User: The target is a uracil-DNA glycosylase-like domain-containing protein from the Patescibacteria group.

Target sequence: MNKLLKLRDKIINEFYVKDWREVWFFPQFKNIKGVEKVKGYLGTDPIVFLSINPSYGSYPSPADIFYYENLQQQGFANAHLTDLFKVKIKNDEVDETLANKSELARAIKLLNEELEIIKPKLVVAVGKRHKKLYESVIGNKYPVYLIPHYSQRYNDNTKQKQFRSALRAVKVKYEKL

Starting antibody Fv, with heavy (HC) and light (LC) chains each numbered sequentially: VH: QVQLVQSGAEVKKPGSSVKVSCKASGGSFRNLIVSWVRQAPGQGLEWMGWIFLSSGQSNYAQKFQGRVIITADESSNTAYMELNSLKSEDTAVYYCAKLKVVRTSDEPGGFAFYIQIWGQGTMVTVSS VL: DIVLTQTPLSLPVSLGDQASISCRSSQSLLYSDGNSYLHWYLQKPGQSPKLLIYKASNRASGVPDRFSGSGSGTDFTLKISRVEAEDLGVYFCSQGTSDGPITFGAGTKLELK

Backbone model:
Amino acid sequence: MNKLLKLRDKIINEFYVKDWREVWFFPQFKNIKGVEKVKGYLGTDPIVFLSINPSYGSYPSPADIFYYENLQQQGFANAHLTDLFKVKIKNDEVDETLANKSELARAIKLLNEELEIIKPKLVVAVGKRHKKLYESVIGNKYPVYLIPHYSQRYNDNTKQKQFRSALRAVKVKYEKL
Amino acid sequence: QVQLVQSGAEVKKPGSSVKVSCKASGGSFRNLIVSWVRQAPGQGLEWMGWIFLSSGQSNYAQKFQGRVIITADESSNTAYMELNSLKSEDTAVYYCAKLKVVRTSDEPGGFAFYIQIWGQGTMVTVSS
Amino acid sequence: DIVLTQTPLSLPVSLGDQASISCRSSQSLLYSDGNSYLHWYLQKPGQSPKLLIYKASNRASGVPDRFSGSGSGTDFTLKISRVEAEDLGVYFCSQGTSDGPITFGAGTKLELK
């Protein structure tokens, strides 16, 4: 816990982001009905859910709530939730950020420090678009399992079932570790 | 929206150098990539190189390697292109431009670029 | 280096005509994501070039719908359904990836007969 908070302060200082307090690094989930147990960045179980970047726009979105409800329901309330880039990035600027070798290297260094604190048995990569990126960044140190991104799954019953099924598969795999 | 404003026209002698500036304003400059493209009178477009303003990461066209220096000053949101050992055939309008990046695959390094915004151009004339 | 060959190099038109400009790439510009990374710029007389079409068929902001781009792989076409006076100028196709230099076609001058 103290090491995670110190790393959070280091990340805030490195990025100088004014809207940082609106990202899920701040444990405001206890004030959101139906997802009160989700710890987010403060989760310390040895399972990490990793995305590329925090959502740009209003937090939490309906997609975020769908995600957190399903995590809580599947027993992942104390999982560590994080992103490769710790700042909000507009969707149409993500590719420039990934192409910036200096910014990517800094993000990878911070993520590795974060994962050394959590020591995960499993890293769940959220979003299949970035499979080879996740594998290149962390795949030789930690087992990686890819699932579909929740933002593509929250507004359609069939897609919701696909996401929930992917999470059940994660649960089965994690319990065998 | 980002706007690019370039330094004024220059007249140079053969063998000298020119340094053209390109100041970005009116938008977000995180991961801004500035490209340089020139156009000789009555001719087509010729890419010279690009630079990330924030990191100085750059790439040069092989034709200009060793003669062109592309630099950036992040604090002023300004990119620079310096062309050395000028010849009469270097007479051209020099454009700075903002690149847009699109990821083409999930492979590392799988990116495509296109020019989203052009500066107004800087005429450089090389004559004795 | 990927060579882009534009035809025709000069396209005389009357206002109201349909115009069609071709760009052929020496290598495929089709990537595994299903997109072709070929772009079009218009340079009006005395002006900087401006982005017209990106990724073969997507109109840039503020570009009228009389402009359309099509094609995939190595063969690409820009069409203007009804030419207006503001459309006159030089059209360039372009490509660029992290694997090589940004390159341009030689240009097609759209001009009045």
């Amino acid at each position: 816990m103290n090491k995670l908070l110190k790393l959070r302060d280091k990340i805030i200082n490195e990025f100088y982001v004014k809207d940082w307090r609106e990202v899920w690094f701040f444990p405001q989930f206890k004030n959101i009905k139906g997802v009160e147990k989700v710890k987010g960045y403060l989760g310390t179980d040895p399972i990490v859910f990793l995305s590329i970047n925090p959502s740009y726009g209003s937090y939490p979105s309906p997609a975020d709530i769908f995600y957190y409800e399903n995590l809580q329901q599947q027993g992942f309330a104390n999982a560590h939730l994080t992103d490769l880039f710790k700042v909000k990035i507009k969707n149409d600027e993500v590719d420039e950020t990934l192409a910036n070798k200096s910014e990517l290297a800094r993000a990878i260094k911070l993520l590795n420090e974060e994962l050394e604190i959590i020591k995960p048995k499993l890293v769940v990569a959220v979003g299949k678009r970035h499979k080879k990126l996740y594998e290149s960044v962390i795949g030789n140190k930690y087992p990686v399992y890819l699932i579909p991104h929740y933002s593509q799954r929250y507004n359609d019953n069939t897609k919701q079932k696909q996401f929930r099924s992917a999470l059940r598969a994660v649960k089965v795999k994690y319990e065998k570790l | 929206q980002v706007q690019l404003v370039q330094s004024g026209a220059e007249v140079k002698k053969p063998g000298s150098s020119v340094k053209v500036s390109c100041k970005a304003s009116g938008g977000s400059f995180r991961n801004l990539i500035v490209s340089w493209v020139r156009q000789a009178p009555g001719q087509g477009l010729e890419w010279m190189g690009w630079i990330f303003l924030s990191s100085g990461q750059s790439n040069y066209a092989q034709k200009f390697q060793g003669r062109v220096i592309i630099t950036a000053d992040e604090s002023s949101n300004t990119a620079y292109m310096e062309l050395n050992s000028l010849k009469s055939e270097d007479t051209a309008v020099y454009y700075c431009a903002k690149l847009k990046v699109v990821r083409t695959s999930d492979e590392p390094g799988g990116f495509a670029f296109y020019i989203q915004i052009w500066g107004q151009g800087t005429m450089v004339t090389v004559s004795s | 280096d990927i060579v882009l060959t534009q035809t025709p190099l000069s396209l005389p038109v009357s206002l109201g005509d349909q115009a069609s400009i071709s760009c052929r790439s020496s290598q495929s510009l089709l990537y595994s994501d299903g997109n072709s990374y070929l772009h079009w710029y218009l340079q009006k007389p005395g002006q900087s070039p401006k982005l017209l079409i990106y990724k073969a068929s997507n109109r840039a902001s503020g570009v009228p719908d009389r402009f359309s781009g099509s094609g995939s792989g190595t063969d690409f076409t820009l069409k203007i359904s009804r030419v207006e006076a503001e459309d006159l100028g030089v059209y360039f196709c372009s490509q660029g990836t992290s694997d090589g230099p940004i390159t341009f076609g030689a240009g097609t001058k759209l001009e009045l007969k």

Expert: Every structure and effect on binding described here comes from computation, not from measurement.

User: What do HC R103Y and G110S do together?

Expert: HC R103 packs against target D95, hydrogen-bonds to it through its backbone, and bonds to target H130, but lies near the like-charged target R129. HC G110 has no steady contact. The edited design is expected to be a stronger binder and becomes the running best.

HC Y103 keeps the backbone bond to D95, adds one to R129, and packs against R129 and H130. HC S105 and D106 gain hydrogen bonds to target R129 and K132, though a little packing is lost elsewhere. Replacing a repelled positive charge with an aromatic ring is a plausible reason. HC S110 makes no steady contact, but its share cannot be separated.

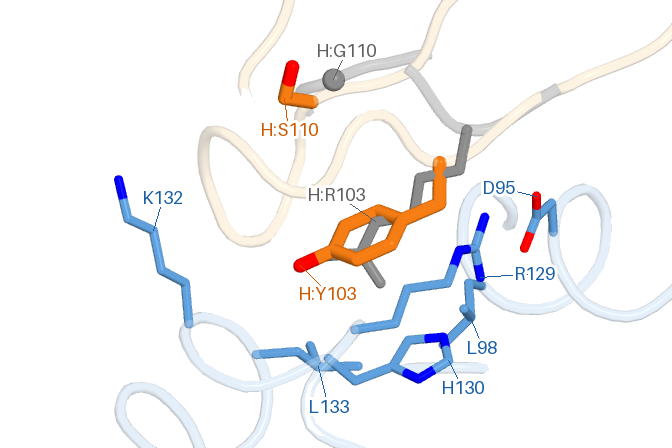
HC R103Y and G110S near target D95, R129, H130 and K132, with old side chains gray, new ones orange and target residues blue. Only one of the repeated predictions is pictured each time, with dashes for its possible hydrogen bonds; a bond that most other predictions lack is treated as absent in the text.

User: What about HC Q57A?

Expert: HC Q57 hydrogen-bonds to the backbone of target A99 and K101 and packs against K101. With alanine, the design scores far below the running best, and no reliable binding pose emerges. A methyl group can neither reach as far nor form those bonds, so the glutamine probably anchors this edge of the interface.

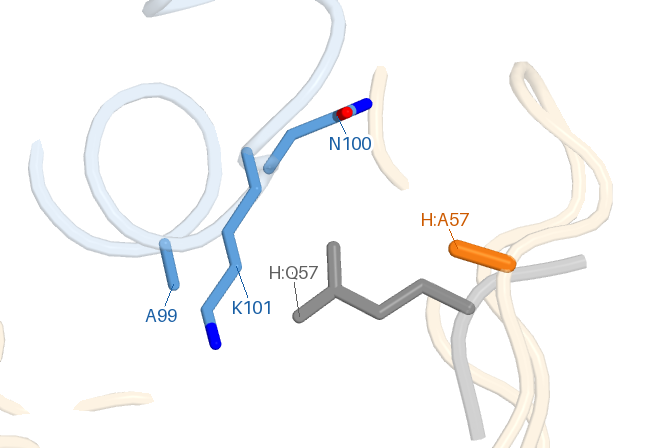
HC Q57A beside target A99, N100 and K101.

User: And HC N31L?

Expert: HC N31 rests against target E96 and N100 and hydrogen-bonds to target T97, N100 and E103. The edit is expected to hurt. Leucine packs against target E93, E96 and T97 but makes none of those bonds, and HC S54 loses its own bond to N100. This polar patch seems to need hydrogen-bonding partners more than a hydrophobic side chain of similar size.

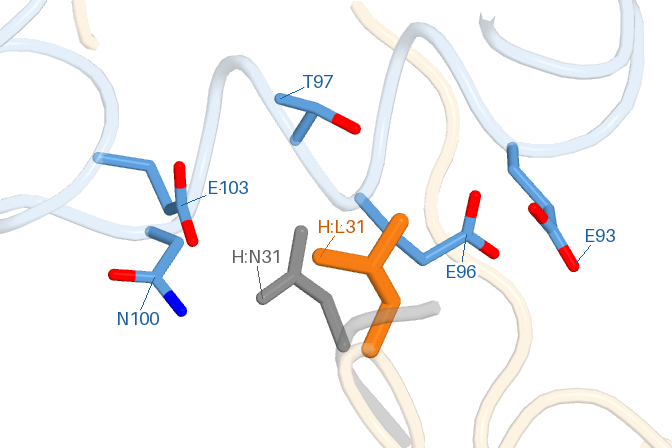
HC N31L among target E93, E96, T97, N100 and E103.

User: How does HC V101I with Y103M fare?

Expert: HC V101 packs against target D95 and E96, with a backbone bond to E96, while HC Y103 lies against target R129 and H130. This design comes out far behind in the prediction.

Isoleucine keeps the backbone bond but trades D95 packing for target A99. Methionine leaves R129 and H130 for target D95 and L98, and the bonds from HC S105 and D106 disappear. Losing the ring may loosen that stretch of CDR-H3, though either edit could be responsible.

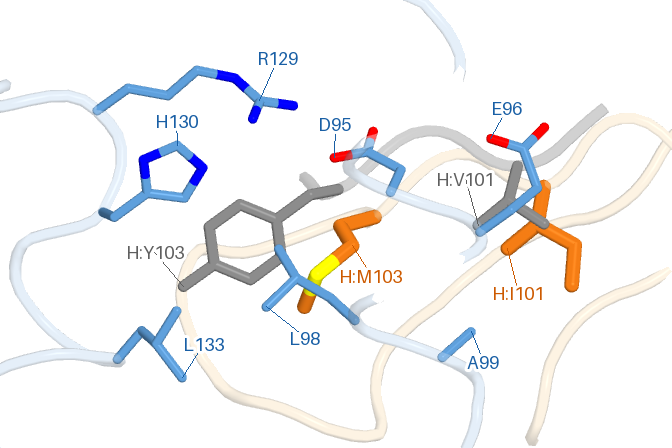
HC V101I and Y103M near target D95, E96, L98, A99, R129 and H130.

User: What happens with HC I33N and S54N?

Expert: HC I33 only grazes target E96, and HC S54 hydrogen-bonds to target N100. The pair is expected to make a much weaker binder, and the model cannot place it with confidence. Asparagine might be too large for the serine's spot, or too polar to support the loops as isoleucine does, but there are no contacts to decide between these ideas.

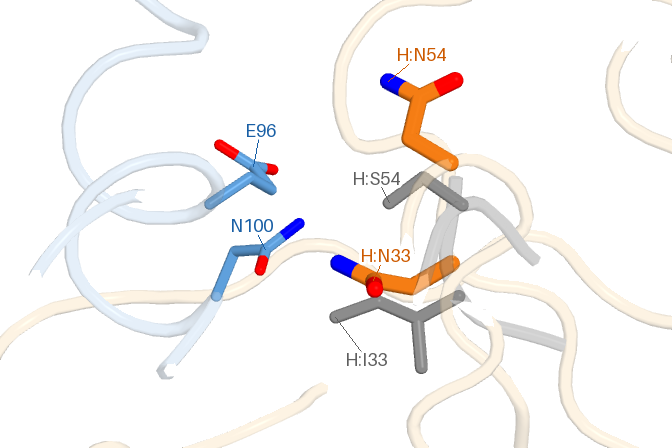
HC I33N and S54N with target E96 and N100.

User: Suppose the edits are HC R30Q and Y103F?

Expert: HC R30 packs against target I89 and E93, hydrogen-bonds to target T97 and forms a salt bridge with target E103. HC Y103 holds target D95, R129 and H130. The design scores far below the running best.

HC Q30 keeps I89 and bonds to the backbone of target K88 and K90, but the salt bridge is gone. HC F103 has no steady contact, and HC S105 and D106 again lose their bonds. A ring alone may therefore be insufficient, although the second edit prevents pinning this on tyrosine's missing hydroxyl.

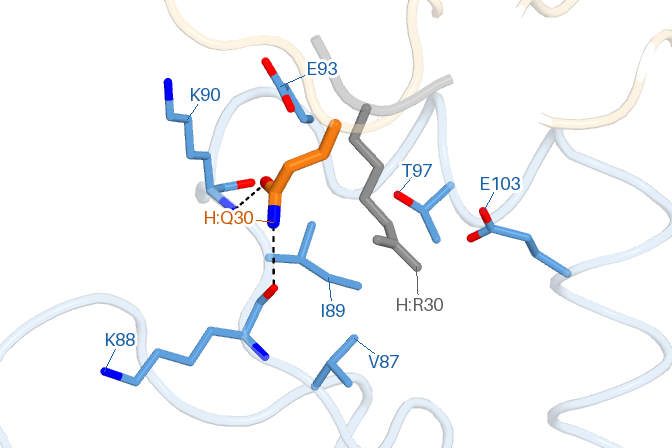
HC R30Q near target K88, I89, K90, E93, T97 and E103.

User: What does LC S98L do?

Expert: LC S98, in CDR-L3, has no steady contact with the target. Leucine comes out ahead in the prediction and joins the running best. It just brushes target A99 and K101. It may add some hydrophobic cover over the alanine and the lysine's carbon chain, though such light contact explains the gain only partly.

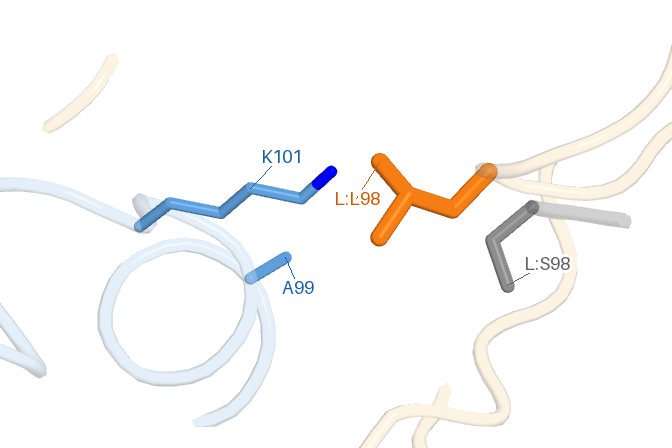
LC S98L beside target A99 and K101.

User: How about HC F29W with S55A?

Expert: Both sit at the margin, HC F29 grazing target E93 and HC S55 grazing target N100 and S102. Together the edits are expected to hurt.

Alanine keeps the faint contacts, while tryptophan has no steady ones. HC R30 leaves target I89 and E93 for target D19 and R21, gaining a salt bridge but also a like-charged neighbor, and HC N31 stops packing against N100. The bulkier ring may reshape CDR-H1, but it is not tested alone.

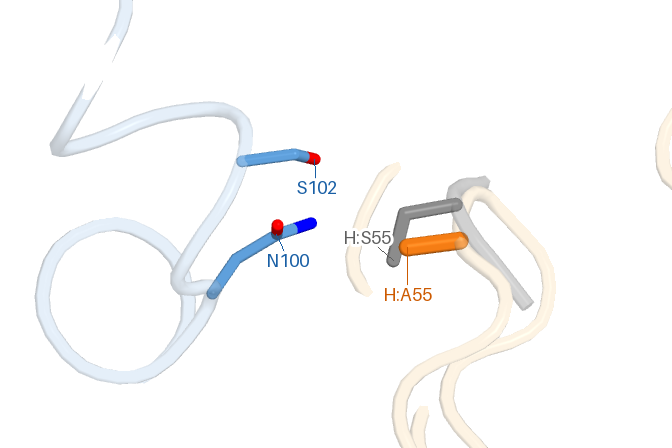
HC S55A next to target N100 and S102.

User: And HC R30Y by itself?

Expert: In the running best, HC R30 packs against target I89, bonds through its backbone to target E93 and pairs with target E103. Tyrosine scores about level, so arginine stays. HC Y30 instead packs against target R21 and hydrogen-bonds to it, while HC N31 loses its bond to E103. The new contacts apparently offset the losses, suggesting that the salt bridge is replaceable.

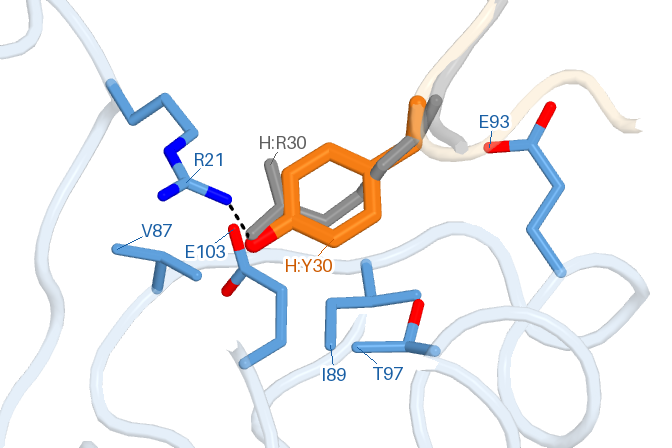
HC R30Y with target R21, I89, E93 and E103.

User: What comes of HC V101R and F111M?

Expert: HC V101 sits against target D95 and E96, and HC F111 covers target L98 and A99. The result is expected to be a far weaker binder, with no dependable pose. Arginine might seem suited to two acidic neighbors, but it may not fit where the compact valine does. Methionine also gives up a flat ring on a hydrophobic patch. Either could contribute.

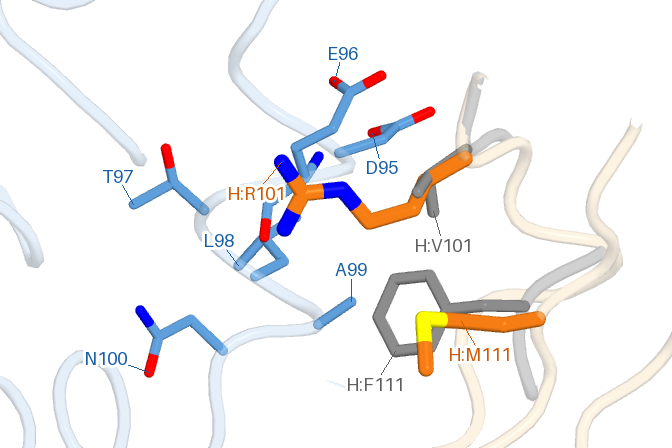
HC V101R and F111M, laid onto the earlier design's pose, near target D95, E96, L98 and A99.

User: Does LC D99Q make a difference?

Expert: LC D99 is only in faint contact with target K101. The prediction is essentially unchanged, and the edit is not kept. Glutamine makes no steady contact, and HC R30 loses its backbone bond to target E93. The aspartate's charge probably contributes little, despite the nearby lysine.

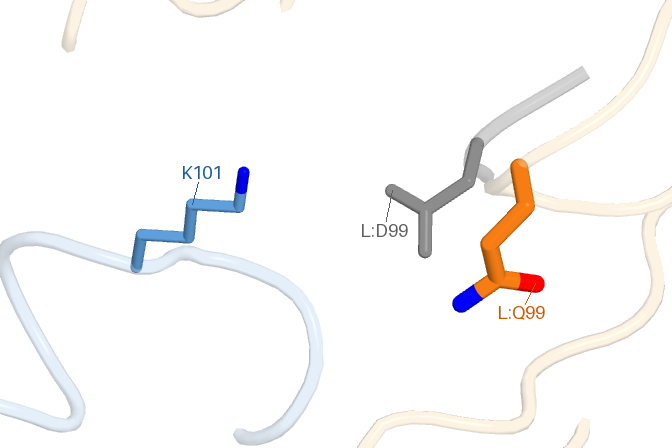
LC D99Q near target K101.

User: What about HC N31D with E107K?

Expert: HC N31 bonds to target T97, N100 and E103, while HC E107 now only skims target K132. This design comes out behind in the prediction.

Aspartate keeps the bonds to T97 and N100 but loses the one to E103, as fits a side chain that cannot normally donate hydrogen bonds. HC K107 still skims K132. Each edit puts a charge near a like one, so both are plausible causes.

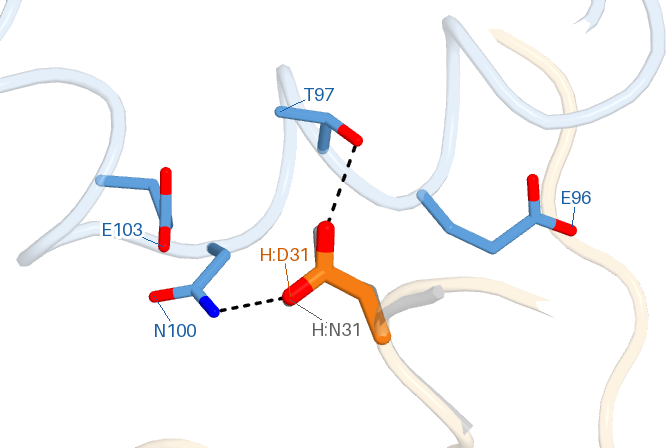
HC N31D among target E96, T97, N100 and E103.

User: And HC E107I with LC L98F?

Expert: Both contacts are light: HC E107 with target K132, and LC L98 with target A99 and K101. The design scores below the running best.

Phenylalanine packs more fully against A99 and K101, but isoleucine has no steady contact, and HC P108 comes away from target L133. The extra packing may be outweighed by a disturbed CDR-H3 tip, so this does not establish that phenylalanine itself is harmful.

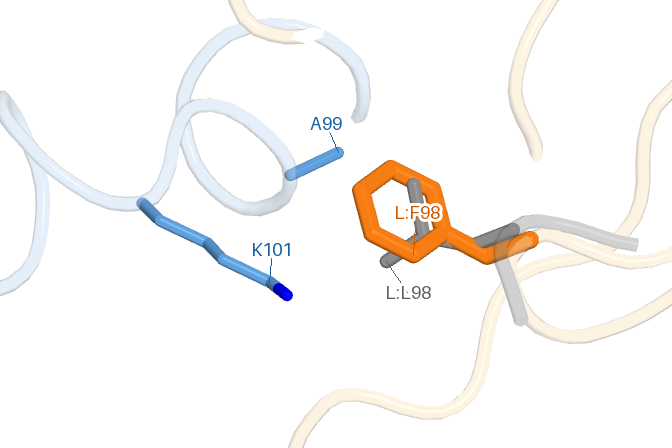
LC L98F beside target A99 and K101.

User: How do HC N31Y and F52S do?

Expert: HC N31 supplies hydrogen bonds to target T97, N100 and E103, and HC F52 lies against target A99 and N100. The pair is expected to hurt badly.

Tyrosine packs against target E96, T97 and E103 without those bonds, and serine makes no steady contact. HC Q57 also loses its bonds to the backbone of target A99 and K101. Removing a polar network and a packing ring together probably loosens the hold on this whole segment.

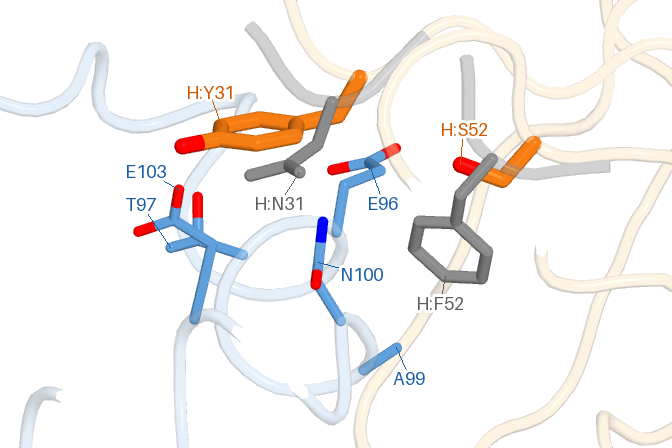
HC N31Y and F52S around target E96, T97, A99, N100 and E103.

User: What is the effect of HC S28R with I33P?

Expert: HC S28 lightly touches target K90 and E93, and HC I33 grazes target E96. This design falls far behind in the prediction.

Arginine only brushes E93, and proline has no steady contact. HC R30 loses target I89 and E93, and HC N31 loses its bond to target E103. Proline's constrained backbone may distort CDR-H1, though arginine near K90 could also be unfavorable.

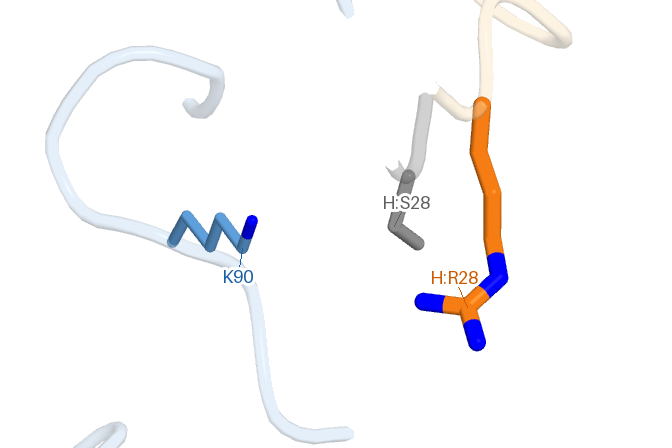
HC S28R near target K90.

User: What about HC S28H with F29H?

Expert: HC S28 sits at the edge of target K90 and E93, and HC F29 grazes E93. This design is expected to be a stronger binder and becomes the running best. The histidines make the same faint contacts, so the contacts do not explain the gain. An effect on loop shape is possible, and neither edit can be credited alone.

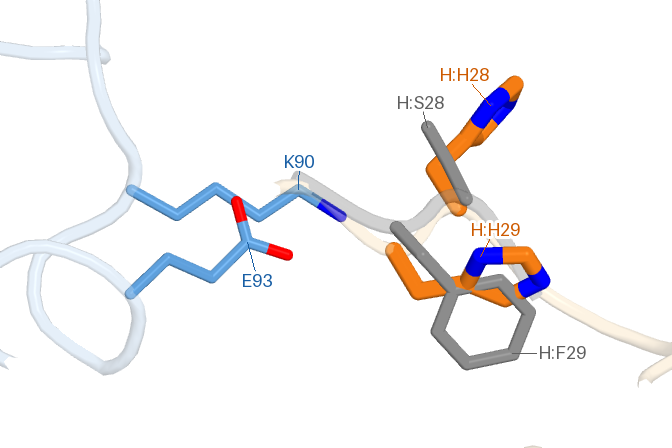
HC S28H and F29H near target K90 and E93.

User: Which design is best overall, and what does this target want from a binder?

Expert: The best carries HC S28H, F29H, R103Y and G110S with LC S98L. It scores far above the start, with a confidently modelled interface.

Final sequence: VH: QVQLVQSGAEVKKPGSSVKVSCKASGGHHRNLIVSWVRQAPGQGLEWMGWIFLSSGQSNYAQKFQGRVIITADESSNTAYMELNSLKSEDTAVYYCAKLKVVYTSDEPGSFAFYIQIWGQGTMVTVSS VL: DIVLTQTPLSLPVSLGDQASISCRSSQSLLYSDGNSYLHWYLQKPGQSPKLLIYKASNRASGVPDRFSGSGSGTDFTLKISRVEAEDLGVYFCSQGTLDGPITFGAGTKLELK

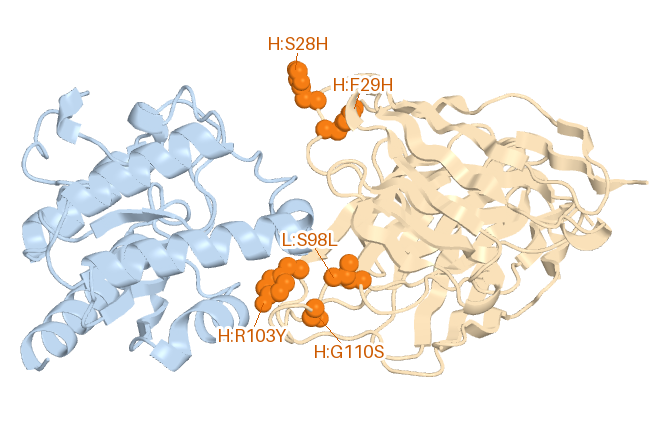
The whole final complex, with the target pale blue, the binder pale orange and side chains that differ from the start as orange spheres.

The predictions favor a heavy-chain grip on the target stretch from D92 to E103. Its polar groups suit the amides of HC N31 and Q57, the clearest needs from single edits. The modelled interface also uses a small hydroxyl at HC S54, a positive HC K100 against target E96, a compact HC V101, and aromatic HC F52 and F111 around target L98 to N100. Those positions are either unedited or edited only in pairs, so their needs are less certain.

At the second patch, target R129 to S136, the predictions favor an uncharged HC Y103, with HC S105 and D106 hydrogen-bonding and HC P108 packing alongside. The rim allows more freedom: HC 30 accepts arginine or tyrosine, LC 99 accepts aspartate or glutamine, and LC 98 prefers leucine to serine.

They argue against stripping hydrogen bonds from HC 31 or 57. More tentatively, they argue against placing like charges together, removing the aromatic rings, crowding HC 101, or putting asparagine or proline at HC 33.